Side-chain substitutions in a minibinder against a Chlamydomonadales peptidase S26 domain-containing protein

This site mixes an exposed strand edge, nonpolar side chains and charged loops, so a binder must satisfy backbone hydrogen bonds while fitting chemically varied neighbours. The target is a peptidase S26 domain-containing protein from Chlamydomonadales. Every structure and binding outcome described here is computed, not measured.

Target sequence: MSAGASWARYQQRFRDWMSAARTNTSTFLHTLSCFYVFSRYGLFVSKVTGPSMLPTFGGQGDFVIAEAVTPMWGQLKPGDVVICTRPVDPAESIIKRVVALEGEEVILYPDRESSEIRRVKVPAGHVWIQGDNLTQSLDSRQYGPVPRAMVRGRVVLQIFPKPGWVDNSIDAVRRW

Starting binder, 64 residues: GHKVYLKPIRLKTKKAIYNGHIMMDEDGRSMVFLEVDEDISEEEFEKLLVLMKKEIKEFWEEIQ

Predicted structure:
């Protein structure tokens, strides 16, 4: 047995031991960090159903994590995905994307067959929300800007079925 | 104040017509949504990306 083969085996065993130690420590620190973040940022889990945010969320029930700090104490931004109380039924929640903030003007171009451009100014204390799936979303295009107080949380990540960060940027192209 | 523009778009390739919309602000930041099937080929989607960037540029110039 060559000295090189023994040395390589020793190095591998050492790396295996270090990896295991790092994993156990990482799990503990990760758990503490998650608890801190949940307590600090007002995080909650929500189930998303319906087709209005396709393809960002599936229509069959995605699970997401949202935070309540930005809607309550911070400033929402265009592109943020938010969970709102439904205006007609406060026991119901909807998920939509912030398009415009208070003081901004939303300029709605018509379909190619329509002749009128619509202009709507977002009043103080309101936001304009819209679904990613235009054809199957009831949003501010129908019921106007919504009071910011109805925004319960800003969605930050998806847990199921495909874990990942939710893209809240305005410069994104969404693949259907 | 600051304006946000919402414009429906229709992109045509040799294979199909794809509907979508552009959300654009006064600073030129934009978001584009397209209604495409899950089984669209990567080649076809790359063609759509080129068309989308062209539509974004043309719309930006229109609102200037």
């Amino acid at each position: 047995m060559s000295a090189g083969a023994s040395w390589a085996r020793y190095q591998q065993r050492f790396r295996d031991w270090m990896s295991a130690a790092r994993t156990n420590t990482s799990t503990f620190l990760h758990t503490l960090s998650c608890f801190y973040v949940f307590s600090r940022y007002g995080l909650f889990v929500s189930k998303v159903t319906g087709p209005s945010m396709l393809p960002t969320f599936g229509g069959q029930g995605d699970f997401v994590i949202a935070e309540a700090v930005t809607p309550m104490w911070g400033q929402l931004k265009p592109g943020d995905v938010v969970i709102c109380t439904r205006p007609v039924d406060p026991a119901e929640s909807i998920i939509k994307r912030v398009v415009a903030l208070e003081g901004e003007e939303v300029i709605l171009y018509p379909d190619r067959e329509s002749s009128e451009i619509r202009r709507v100014k977002v009043p103080a204390g309101h936001v304009w929300i819209q679904g990613d799936n235009l054809t199957q979303s009831l949003d501010s295009r129908q019921y106007g800007p919504v009071p910011r107080a109805m925004v319960r949380g800003r969605v930050v990540l998806q847990i199921f079925p495909k874990p990942g960060w939710v893209d809240n940027s305005i410069d994104a192209v969404r693949r259907w | 104040g600051h304006k946000v523009y919402l414009k429906p778009i229709r992109l045509k390739t040799k294979k199909a017509i794809y509907n979508g919309h552009i959300m654009m602000d006064e600073d030129g930041r934009s978001m584009v949504f397209l209604e495409v099937d899950e089984d669209i080929s990567e080649e076809e989607f790359e063609k759509l990306l080129v068309l989308m960037k062209k539509e974004i540029k043309e719309f930006w110039e229109e609102i200037q």

Initially, the binder's first strand pairs with target E105, I107 and Y109, and its third strand follows target I170 to R174. Each trial modifies the incumbent, the best design so far. Residues belong to the binder unless marked as the target's.

Trial 1 is V4Y/E42Q. First-strand V4 rests on target A100, and helical E42 forms a salt bridge with target R175. The result is a predicted loss. Y4 additionally reaches target P78 and E104, but the salt bridge and a third-strand hydrogen bond disappear, perhaps outweighing those contacts.

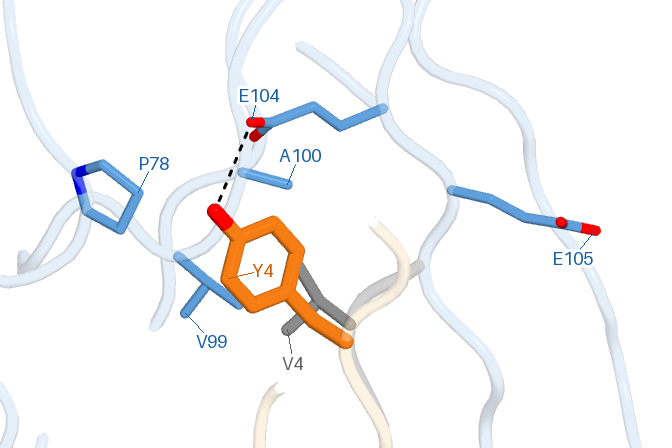
V4Y, with the old side chain gray, the new one orange, and target residues including P78, A100 and E104 blue. Throughout, dashed lines are the polar contacts of just the one model drawn; the discussion ignores those that don't recur across predictions.

Trial 2, D25E/E38P/I63V, changes strand, loop and helix residues that graze target I170, W176 and Y109, respectively. It is predicted to impair binding. E25 meets target P78 and P38 leans on target W176, but the third strand loses backbone hydrogen bonds, a plausible cause.

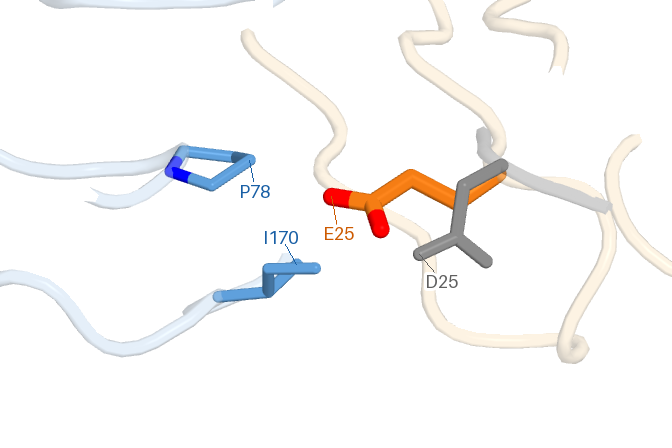
D25E beside target P78 and I170.

In trial 3, R10I/L34Y/E35L, the original residues make only light contact: R10 with target R112, L34 with target R174 and W176, and E35 with target N133, T135 and W176. A predicted loss follows. The replacements gain no firm contacts, while nearby V32 and F33 release target R174, suggesting a loosened third strand.

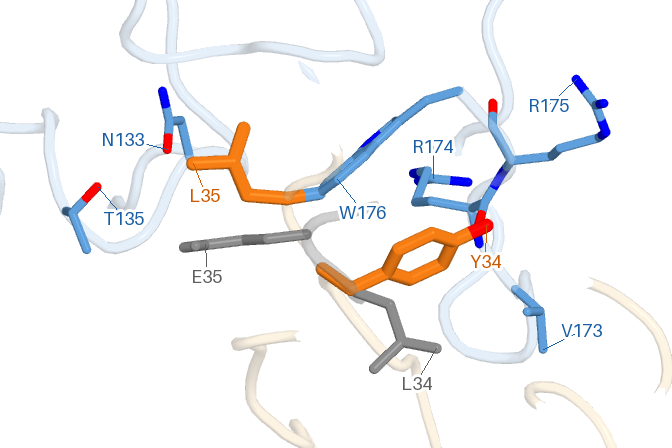
L34Y/E35L with target N133, T135, R174 and W176.

Trial 4 makes P8R/E35V/I40D. First-strand P8 lies against target Y109 and P110, while loop residues E35 and I40 only skim the surface. The predicted loss is large, and no reliable complex emerges. Removing proline's rigid ring from beside the tyrosine may contribute.

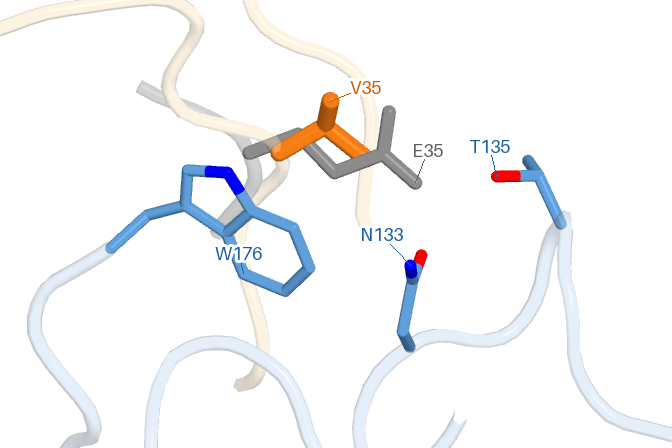
E35V overlaid on the earlier pose, near target N133, T135 and W176.

Trial 5 is S30A/E35S. Third-strand S30 hydrogen-bonds to target D171, and E35 brushes target T135. The pair is predicted to improve binding and becomes the incumbent. The binder shifts, trading some third-strand hydrogen bonds for others. A30 retains backbone pairing with target D171, and S35 bonds to the backbone of target T135. A short hydroxyl side chain may suit this loop, though neither substitution is tested alone.

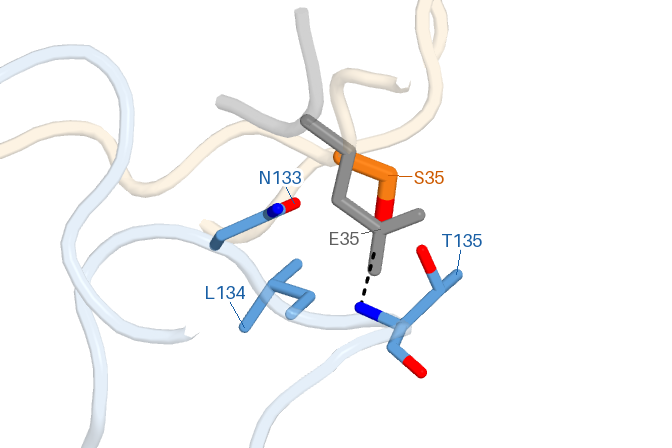
E35S with target N133, L134 and T135, the old binder overlaid on the new pose.

Trial 6, K3F/H21D/M23Y, replaces strand residues touching target I107, L134 and I170, respectively. It gives a large predicted loss, with no dependable placement. Possibly D21 is repelled by target D132, or the aromatic rings fit poorly.

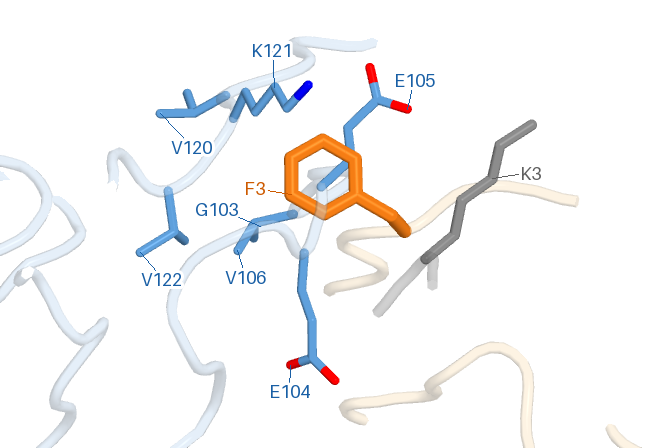
K3F overlaid on the earlier pose, near target E104, E105 and V120.

Trial 7 is V4A/G28E/L34A. V4 contacts target A100 and E104, while the backbone of G28 bonds to target V173 and that of L34 to target D132 and L134. Binding is predicted to be severely impaired. The new contacts are uncertain, but lost nonpolar surface or glycine flexibility could be responsible.

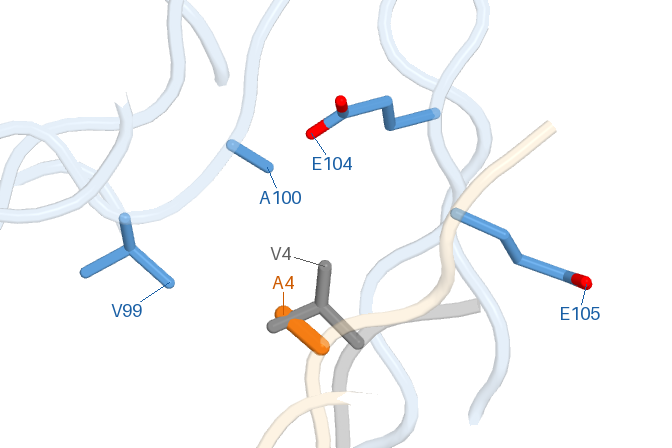
V4A with target V99, A100, E104 and E105.

Trial 8 makes L6V/F59L. First-strand L6 sits against target V106, L108 and W128, and helical F59 against target Y109. A predicted gain makes this the incumbent. V6 keeps its backbone pairing and contact with target L108, and L59 still meets target Y109. The smaller side chains may let the binder settle, as V4 now reaches target V99 and H21 bonds to the backbone of target D132.

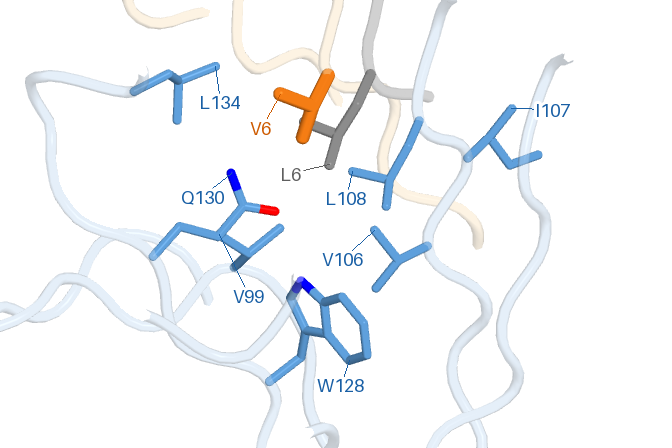
L6V among target V106, L108 and W128.

Trial 9, V6L/E42Q, restores leucine where valine touches target L108 and neutralizes E42, which now lacks a stable target partner. The predicted loss is large. L6 regains target V106, but the recent V4 and H21 contacts vanish. This fits a preference for the shorter valine, although E42Q, also present in trial 1, may contribute.

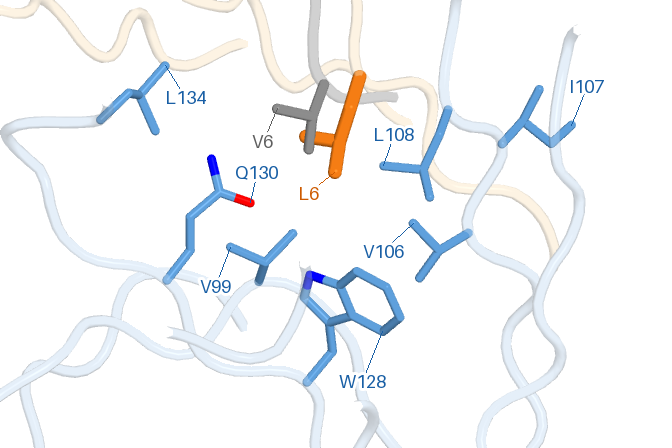
V6L among target V99, V106 and L108.

Trial 10 is V6R/M23I. V6 contacts target L108, and second-strand M23 contacts target P78 and V99. The pair is predicted to impair binding greatly. The binder docks differently, with R6 on target I170 and I23 on target V99. Arginine's charge probably suits the original nonpolar patch poorly.

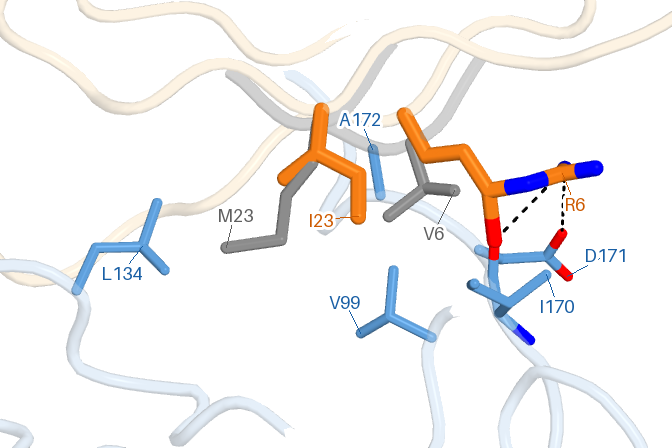
V6R/M23I with target V99, L134 and I170, the old binder overlaid on the new pose.

In trial 11, L34M/I40L, L34 grazes target P55 and I40 has no persistent target contact. Predicted binding is essentially unchanged, and the incumbent stays. Both replacements remain peripheral, which likely explains the indifference.

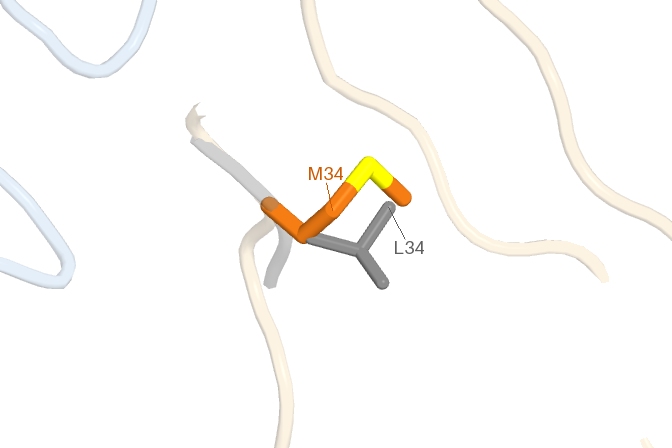
L34M, with no target residue near enough to draw.

Trial 12 makes V6M/M31L/V36T. V6 touches target L108, third-strand M31 touches target R97 and S169, and loop residue V36 touches target W176. A large predicted loss results, without a credible binding arrangement. Methionine may be too long at position 6, but the effects cannot be separated.

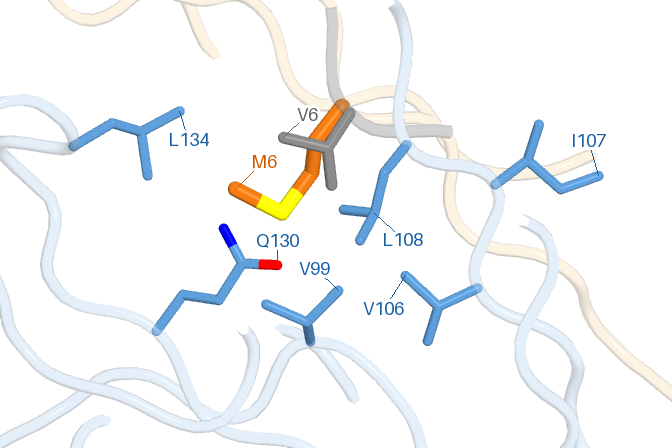
V6M overlaid on the earlier pose, near target V99, V106 and L108.

Trial 13, R29W/M31T/V36L, again alters M31 and V36, along with third-strand R29, which lies on target I170. It is predicted to impair binding sharply. No trustworthy complex is available to explain this, though M31 may need its flexible reach.

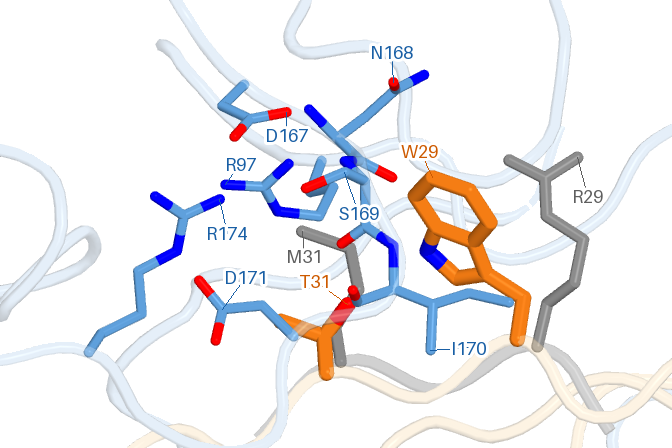
R29W/M31T overlaid on the earlier pose, near target R97, S169 and I170.

Trial 14 is K3M/Y5N. Both original residues touch target I107; Y5 also meets target Y109, and K3 lies near the like-charged target R119. The predicted loss is large. In the shifted complex, M3 has no lasting partner, N5 merely brushes target R175, and P8 and E62 leave target Y109. Losing the aromatic ring plausibly outweighs any relief of repulsion.

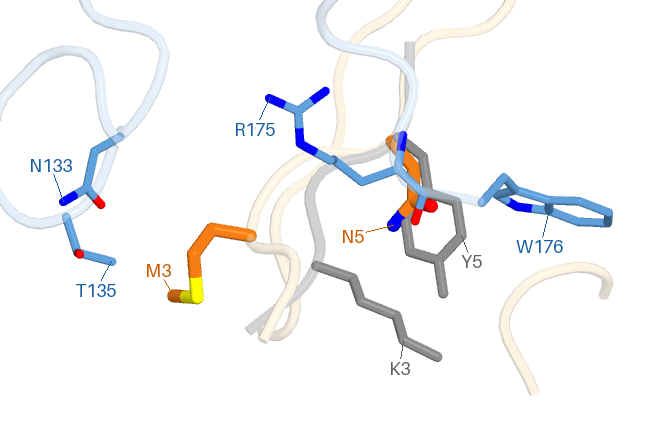
K3M/Y5N with target R175 and W176, the old binder overlaid on the new pose.

Trial 15 makes V4R/P8F/M31E. V4 contacts target V99, P8 contacts target Y109 and D111, and M31 contacts target R97 and S169. This brings a large predicted loss and leaves the binder's position unresolved. Added charge and bulk may disrupt both strands' fit.

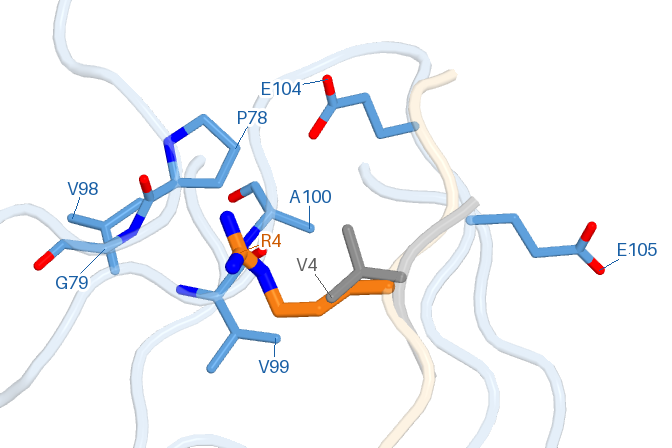
V4R overlaid on the earlier pose, near target P78, V99 and A100.

Trial 16, H2R/V4I/V36T, changes residues resting on target E104, V99 and W176, respectively. It yields a predicted gain and is kept. I4 spans target P78, V99 and A100, R2 stays against target E104, and T36 only skims target L54 and P55. Fuller nonpolar packing and charge attraction are both plausible causes, but neither is isolated.

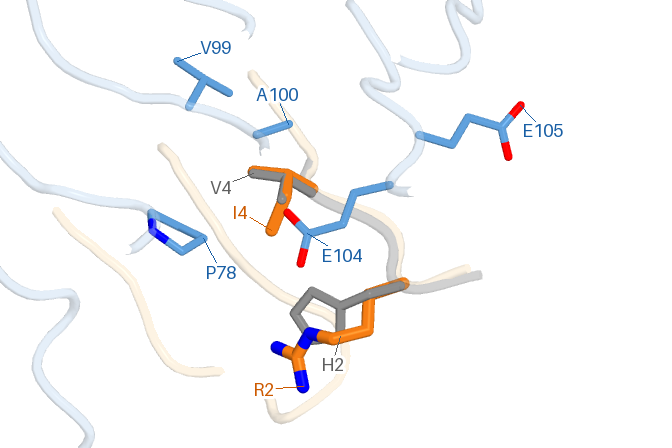
H2R/V4I with target P78, V99, A100 and E104.

The best design overall carries H2R/V4I/L6V/S30A/E35S/V36T/F59L, with a confidently modelled interface and a large predicted gain over the start.

Final sequence: GRKIYVKPIRLKTKKAIYNGHIMMDEDGRAMVFLSTDEDISEEEFEKLLVLMKKEIKELWEEIQ

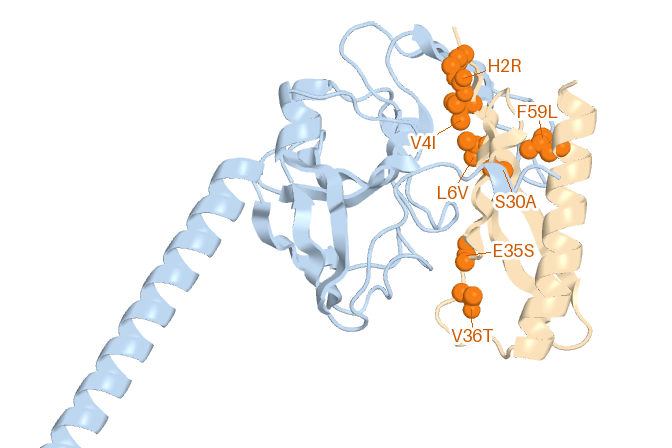
The final complex, with the target pale blue, the binder pale orange and side chains that differ from the start as orange spheres.

The predictions favor a first strand paired with target E105, I107 and Y109, bearing compact branched side chains: isoleucine at position 4 and valine at 6. They also favor keeping Y5 and P8 around target Y109, H21 beside target D132, and flexible nonpolar M23 and M31 near target V99 and R97, respectively. Arginine at 2, alanine at 30, serine at 35 and leucine at 59 accompany predicted gains. Charge at 4, 6 or 31, longer side chains at 6, alanine or tyrosine at 4, and replacement of Y5 or P8 accompany predicted losses and appear best avoided. Because substitutions always come in groups, each positional preference remains an inference.